Scientist: The target is a DUF86 domain-containing protein: MSPDHREVLERKLGMLQQFLADLAHYSHLDTPTRRREHYAIERLLQLLCESAADIGLQLLRADGYKLASSYREVFQVMRDRLGLPDDLADSLMDACAMRNVLTHLYDVIDLDRVVAAVEPAIDVYGRYAKWAQWKTDP

The starting nanobody, numbered sequentially, is: QVQLVESGGGLVQPGGRLRLSCAASGFTDDISLMQWYRQSPGTERELVAAIITTIDFTDYGDSVKGRFTISRDNAKTTVYLEMNSLKPEDTATYYCSAVSSGKGYWGRGTQVTVSS

Computed backbone of the complex, before any changes:
Amino acid sequence: MSPDHREVLERKLGMLQQFLADLAHYSHLDTPTRRREHYAIERLLQLLCESAADIGLQLLRADGYKLASSYREVFQVMRDRLGLPDDLADSLMDACAMRNVLTHLYDVIDLDRVVAAVEPAIDVYGRYAKWAQWKTDP
Amino acid sequence: QVQLVESGGGLVQPGGRLRLSCAASGFTDDISLMQWYRQSPGTERELVAAIITTIDFTDYGDSVKGRFTISRDNAKTTVYLEMNSLKPEDTATYYCSAVSSGKGYWGRGTQVTVSS
């Protein structure tokens, strides 16, 4: 991997780390408080997904793969080409698919899912950040 | 069985130092996050320090920044809180917490008392 690619990836990993730290602050809050702060939690979950996919695209470009049409495709190709573990890839795809629930105009946002996602997201994106760090600096 | 056990609390004079430990045992999966919280009677729990253990990223509450340091041992089974320049306002029960396999866990707490 070139030094320029490494520097870009290190900056993007730093952003992912900051979003994780921000989300971790919600892990001590009770259910009613998380429901009240649901917009902030939703935004952090979206930022984590976008950051993870952006890092994934950069790693795939360094491997000569340039086209992905969706976040799901990014993680599938990372599994196939870069050795992203199957369970982690599945978990990332599930975490990112949550965006579809939030796009329905007349549907009530499932606040129970949003509130419950804090700890699982810390696990998934933390494991991903560790794996991506290793891929950046083996 | 999963356990978090805090230790190292006690009575200390203002300006003093303490080192808290939180020993994690019984976890079958990696721990993703470890944190220190504190609570005084009649108050809400307050974040003191956090470490995202997968990447060793640390963060601190504003009131302790620059005075407290969170760290882990090499085996990553124990997290520490080095507490310097202690003030009466730091008097509280200090709790360890962890996230593993999408679940949160809490210890029973250790008392820190800062007084003359």
């Amino acid at each position: 991997m070139s030094p320029d690619h490494r520097e870009v990836l290190e900056r993007k990993l730093g952003m992912l780390q900051q979003f994780l730290a921000d989300l971790a602050h919600y892990s001590h809050l009770d259910t009613p408080t998380r429901r009240r702060e649901h917009y902030a939690i939703e935004r952090l979950l979206q930022l984590l997904c976008e950051s993870a996919a952006d890092i994934g695209l950069q790693l795939l470009r360094a491997d000569g793969y340039k086209l992905a049409s969706s976040y799901r495709e990014v993680f599938q190709v990372m599994r196939d080409r870069l050795g992203l573990p199957d369970d982690l890839a599945d978990s990332l795809m599930d975490a990112c698919a949550m965006r579809n629930v939030l796009t329905h105009l007349y549907d009530v946002i499932d606040l129970d899912r949003v509130v419950a996602a804090v700890e699982p997201a810390i696990d998934v994106y933390g494991r991903y950040a560790k794996w991506a760090q290793w891929k950046t600096d083996p | 069985q999963v356990q978090l056990v805090e230790s190292g609390g006690g009575l200390v004079q203002p300006g003093g130092r303490l080192r808290l430990s939180c020993a994690a045992s019984g976890f079958t999966d990696d721990i993703s996050l470890m944190q220190w919280y504190r609570q005084s009677p009649g108050t809400e729990r307050e974040l003191v320090a956090a470490i995202i253990t997968t990447i060793d990223f640390t963060d601190y509450g504003d009131s302790v920044k620059g005075r407290f340091t969170i760290s882990r041992d090499n085996a990553k089974t124990t997290v520490y809180l080095e507490m310097n320049s202690l003030k009466p306002e730091d008097t509280a029960t200090y709790y360890c917490s962890a996230v593993s396999s999408g679940k949160g866990y809490w210890g029973r707490g250790t008392q820190v008392t800062v007084s003359s």

Colleague: Structures, and each change's effect on binding, are computed rather than measured.

Scientist: What does T54I do in the binder's CDR2?

Colleague: Thr54 has no reliable contacts, because the starting design cannot be placed on the target with confidence. The mutant ranks better and becomes the incumbent. Ile54 rests against the target's Gly126 and Lys130. A helical glycine leaves a shallow hollow, which a hydrophobic side chain probably fills while meeting the lysine's aliphatic stem.

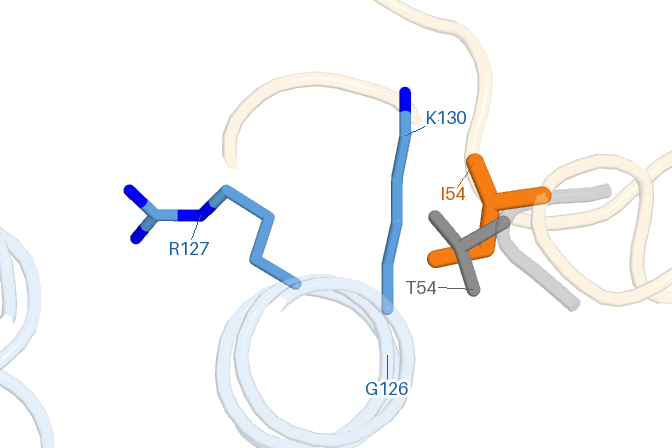
T54I, with the old side chain gray, the new one orange, and target Gly126, Arg127 and Lys130 blue. Throughout, dashed lines are the polar contacts of just the one model drawn; the text counts only contacts that most of the models share.

Scientist: And I55Q, next door?

Colleague: Ile55 lies against the target's Gln17. Predicted affinity is lower, so isoleucine stays. The mutant has no dependable docked position, suggesting that this spot prefers a compact nonpolar group to a flexible amide.

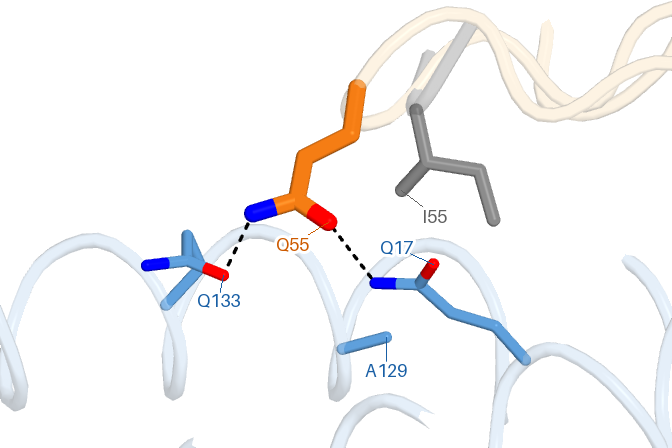
I55Q with target Gln17, Ala129 and Gln133.

Scientist: What about L33G in CDR1?

Colleague: Leu33 bridges the target's Ala24 and Ile122. The substitution is predicted to be strongly deleterious and is dropped. The binding mode becomes uncertain, probably because glycine leaves that hydrophobic patch uncovered and loosens the loop.

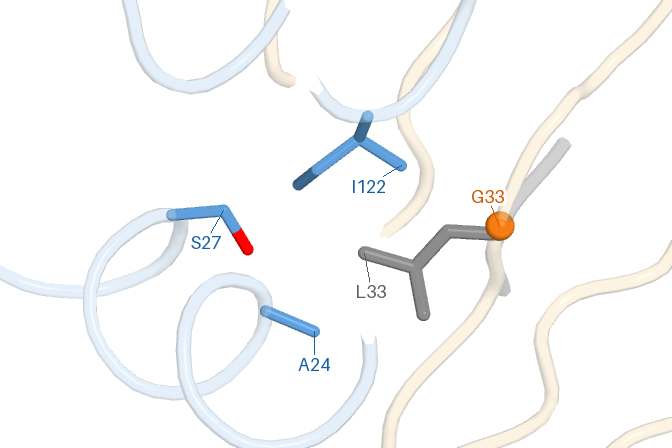
L33G with target Ala24, Ser27 and Ile122.

Scientist: How does S32T fare, also in CDR1?

Colleague: Ser32 hydrogen-bonds to the target's Asp123. Threonine is predicted to strengthen binding and joins Ile54 in the incumbent. It keeps the bond and also nestles against target Ile122 and Asp123. Its extra methyl likely adds buried surface without sacrificing the hydroxyl.

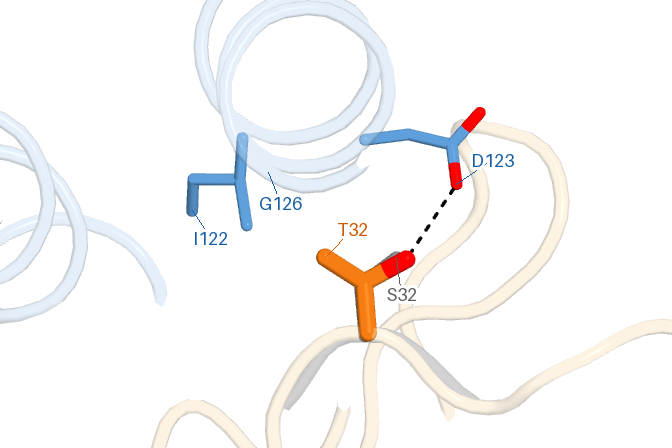
S32T with target Ile122, Asp123 and Gly126.

Scientist: What happens with G102P in CDR3?

Colleague: Gly102 grazes the target's Glu119, Pro120 and Asp123. The mutant ranks far worse, so glycine remains. Pro102 only brushes Glu119. Binder Ser101 gains contact with Asp123, but binder Thr32 loses its Ile122 contact and Asp123 hydrogen bond, and binder Arg45 loses a bond to the target's His28 backbone. Proline's rigidity may reshape the loop and disturb the wider interface.

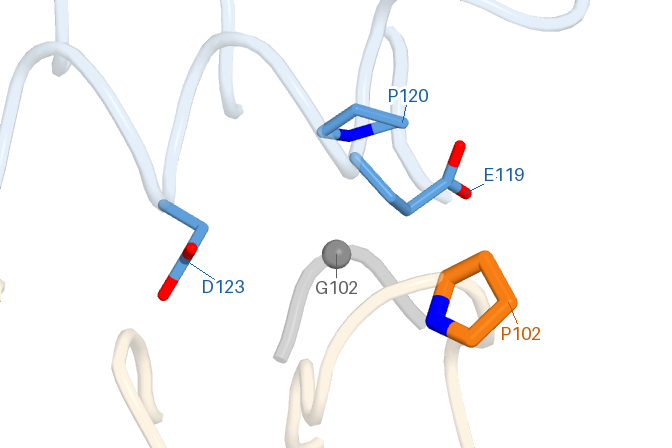
G102P with target Glu119, Pro120 and Asp123.

Scientist: And V99Y, in the same loop?

Colleague: Val99 sits against the target's Glu119 and Ile122. Predicted affinity is much lower, and valine is kept. No convincing complex emerges, plausibly because the ring overfills a space suited to a small side chain.

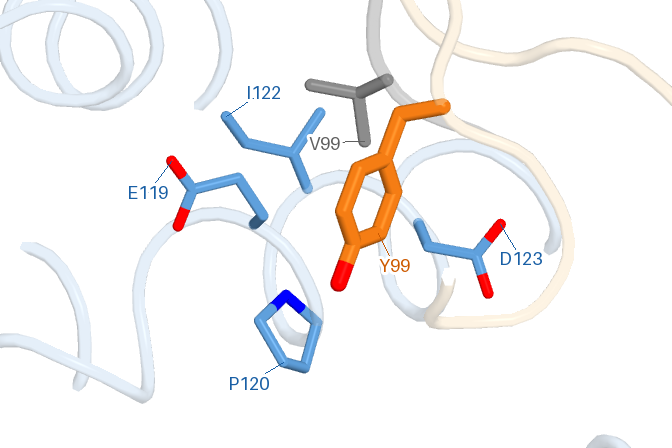
V99Y with target Glu119, Pro120, Ile122 and Asp123.

Scientist: What does the reversal I54T do?

Colleague: Ile54 now contacts the target's Gly126, Arg127 and Lys130. Reverting is predicted to weaken binding greatly, so isoleucine stays. The docking turns uncertain again, even with binder Thr32 present. Both residues are beta-branched, which points to isoleucine's larger nonpolar surface as the important feature.

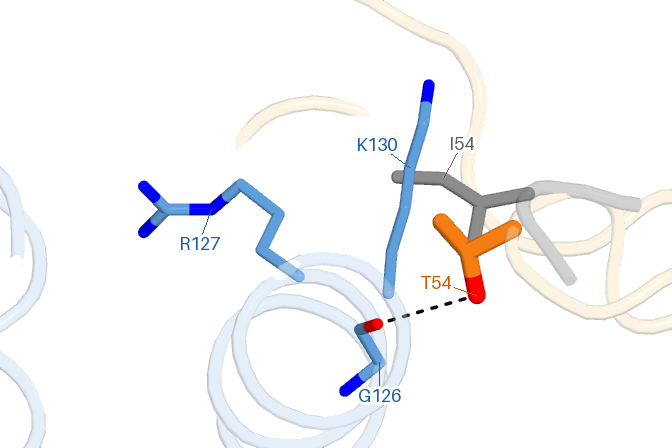
I54T with target Gly126, Arg127 and Lys130.

Scientist: How about G102F?

Colleague: Gly102 has only its glancing contacts with target Glu119, Pro120 and Asp123. The mutant ranks worse and is set aside. Phe102 leans on target Pro120, Asp123 and Val124, and binder Asp59 gains a hydrogen bond to target His25. Those gains don't explain the result, though covering a carboxylate with a nonpolar ring could be costly.

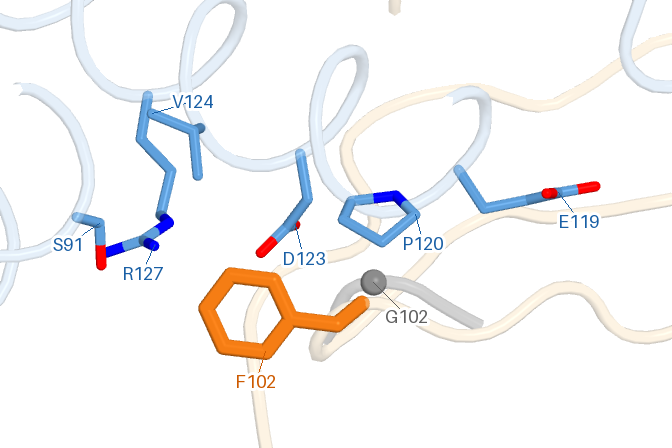
G102F with target Glu119, Pro120, Asp123 and Val124.

Scientist: What of T53I, back in CDR2?

Colleague: Thr53 makes no persistent contact with the target. The substitution is predicted to be beneficial and enters the incumbent alongside Thr32 and Ile54. Ile53 makes none either, and the only new feature is binder Lys76 approaching target Lys130, a like-charge pairing. The contacts don't account for the gain; an effect on loop shape is one possibility.

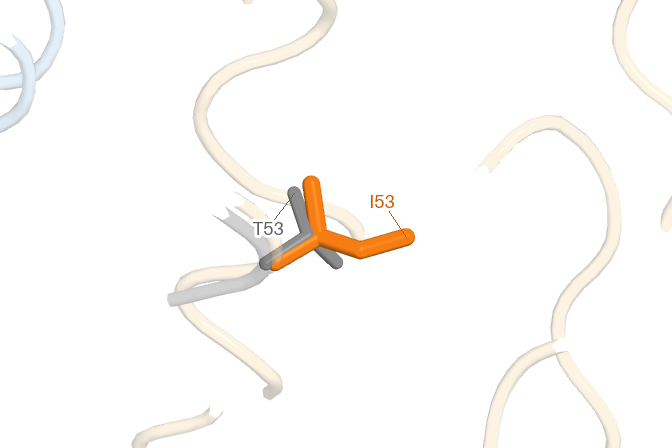
T53I, with no target residue close enough to be drawn.

Scientist: And T32N?

Colleague: Thr32 touches the target's Ile122 and Asp123 and hydrogen-bonds to the latter. Asparagine ranks far worse and is rejected. It cannot be modelled in a reliable complex. An amide can donate hydrogen bonds, but probably lacks the short reach that serine and threonine share.

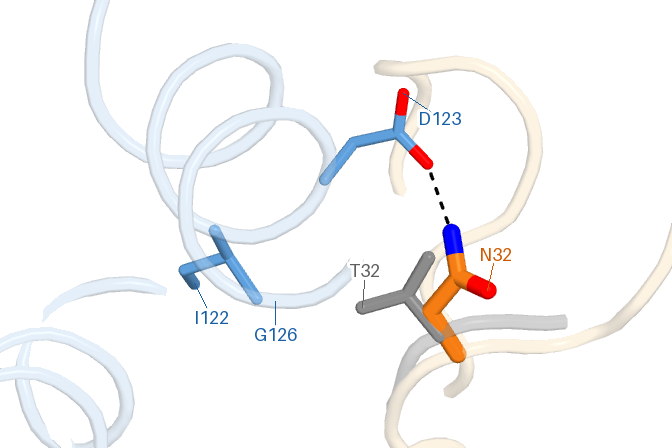
T32N with target Ile122, Asp123 and Gly126.

Scientist: What does G102R bring?

Colleague: Gly102 still just skims target Glu119, Pro120 and Asp123. The substitution is predicted to be neutral, so the incumbent stands. Arg102 lies along Pro120 and Asp123, with a backbone hydrogen bond to Asp123 but no salt bridge. Binder Thr32 also reaches target Gly126, and binder Gln35 reaches target Ala24. A flexible, charged side chain may suit this acidic edge better than phenylalanine or proline, without improving on glycine.

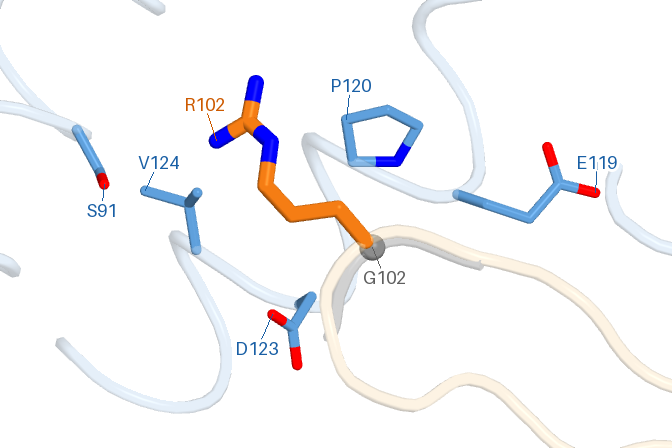
G102R with target Glu119, Pro120, Asp123 and Val124.

Scientist: And S100D, nearby in CDR3?

Colleague: Ser100 lightly touches the target's Asp123. Predicted affinity is lower, and serine is retained. Asp100 holds no lasting target contact, perhaps because the two carboxylates repel.

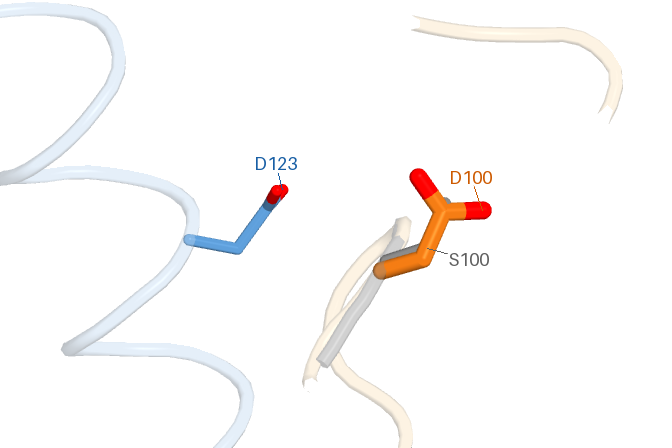
S100D with target Asp123.

Scientist: How does T32H compare?

Colleague: Thr32 supplies the hydrogen bond to target Asp123 and the contact with Ile122. Histidine is predicted to be highly deleterious and is discarded. The binder's placement becomes unreliable, likely because the ring is too bulky for a site that accommodates a small hydroxyl residue.

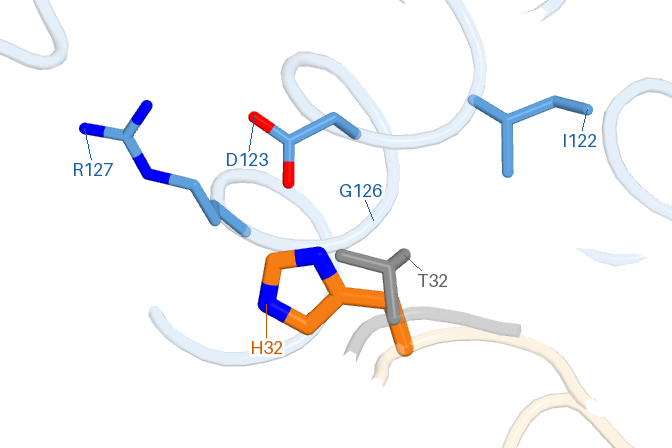
T32H with target Ile122, Asp123, Gly126 and Arg127.

Scientist: What about the isomer swap L33I?

Colleague: Leu33 covers the target's Ala24 and Ile122. The mutant ranks worse, so leucine stays. Ile33 only grazes both. Binder Thr32, Ile52 and Ile54 lose packing against target Asp123, Ala21 and Arg127, respectively, while binder Gln35, Arg45 and Asp59 gain contacts with target Ala24, His28 and Gln18. Together with the glycine result, this suggests that the patch needs both hydrophobic bulk and leucine's branching farther from the backbone.

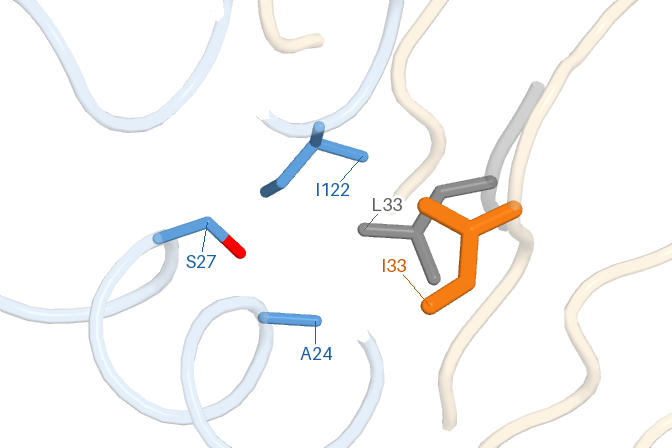
L33I with target Ala24, Ser27 and Ile122.

Scientist: And T32E?

Colleague: Thr32 sits against target Ile122, bonded to Asp123. Glutamate is predicted to weaken binding sharply and is not adopted. No trustworthy arrangement is found. Repulsion from Asp123 may contribute, but asparagine and histidine also fare badly, so excess size and the missing hydroxyl are the likelier common causes.

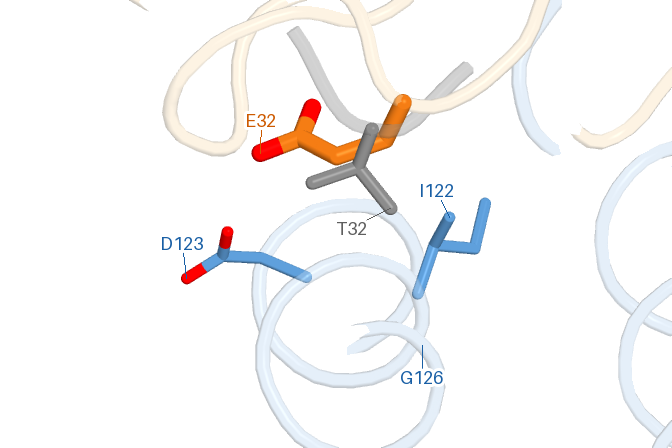
T32E with target Ile122, Asp123 and Gly126.

Scientist: What happens with V99W?

Colleague: Val99 contacts target Glu119 and Ile122. Tryptophan ranks far worse, leaving the incumbent unchanged. As with tyrosine, the docking is unresolved, which supports the idea that there is no room for a large ring.

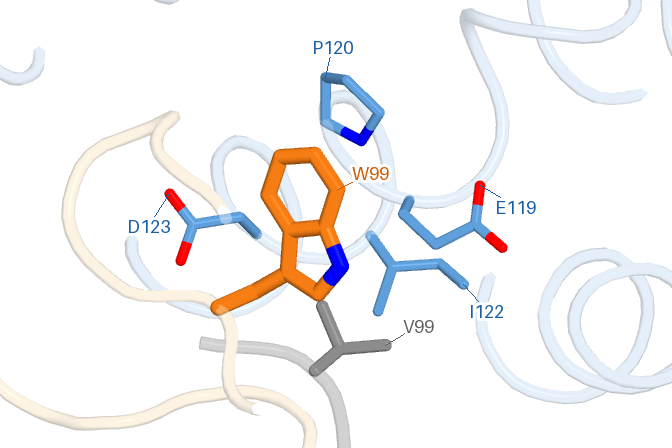
V99W with target Glu119, Pro120, Ile122 and Asp123.

Scientist: How does F57Y do in CDR2?

Colleague: Phe57 lies across the target's Gln17, Gln18 and Ala21. Predicted affinity is about the same, and phenylalanine remains. Tyr57 keeps the Gln17 and Ala21 contacts and hydrogen-bonds to Gln18. That bond may merely replace bonds to water, with the shared ring doing the work.

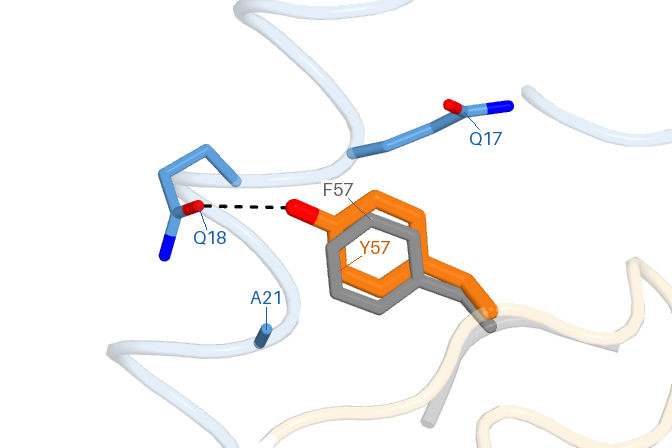
F57Y with target Gln17, Gln18 and Ala21.

Scientist: And K103F in CDR3?

Colleague: Lys103 only brushes the target's Glu119. The substitution is predicted to be neutral and is not carried forward. Phe103 makes equally little contact, so this position appears peripheral, and the lysine's charge seems to add little.

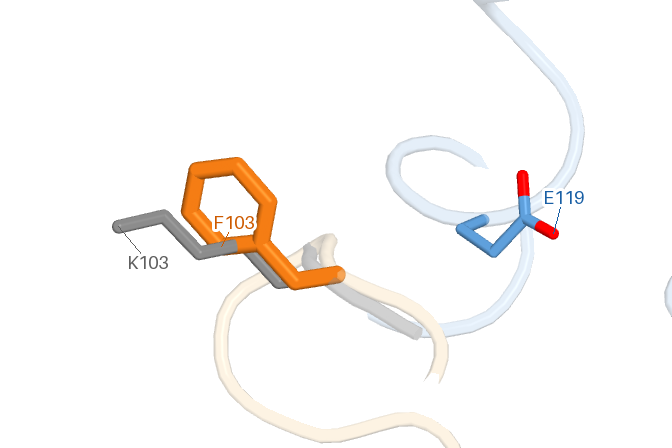
K103F with target Glu119.

Scientist: Which design is best overall?

Colleague: S32T+T53I+T54I ranks far better than the start, although its predicted interface is only moderately confident. Its sequence is: QVQLVESGGGLVQPGGRLRLSCAASGFTDDITLMQWYRQSPGTERELVAAIIIIIDFTDYGDSVKGRFTISRDNAKTTVYLEMNSLKPEDTATYYCSAVSSGKGYWGRGTQVTVSS

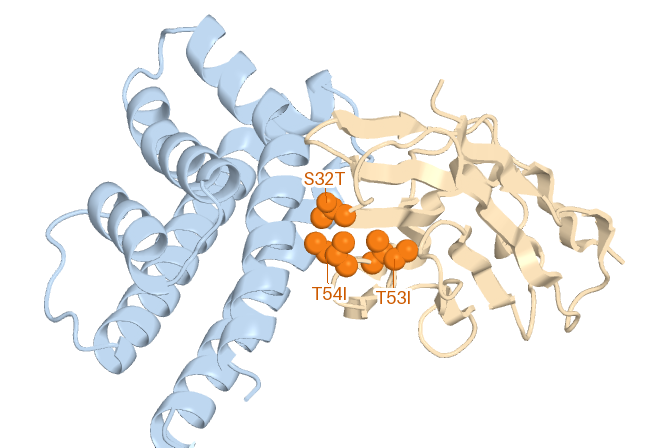
The final complex, with the target pale blue, the binder pale orange, and side chains that differ from the start as orange spheres.

Scientist: So what does this target want from a binder?

Colleague: The predictions favor closely fitted, mostly nonpolar side chains against its helices. Around target Ile122, that means binder Leu33, which also covers Ala24, a small Val99, and Thr32, which hydrogen-bonds to Asp123. In CDR2, they favor Ile54 over target Gly126, Arg127 and Lys130, Ile55 against Gln17, Ala129, Lys130 and Gln133, and phenylalanine or tyrosine at 57 over Gln17 and Ala21. Ile53 is preferred without steadily touching the target.

Binder Ile52 against target Leu20 and Ala21, Gln35 bonded to Ser27, and framework Tyr37 against His28 complete the modelled interface, though none is varied here. Also untested is relieving the like-charge pairs of binder Asp59 with target Asp22 and binder Lys76 with target Lys130.

The predictions argue against residues larger than threonine at binder position 32, shrinking or rebranching Leu33, polar replacements at 54 or 55, large aromatics at 99, aspartate at 100, and proline or phenylalanine at 102. Extra contacts alone do not guarantee higher predicted affinity.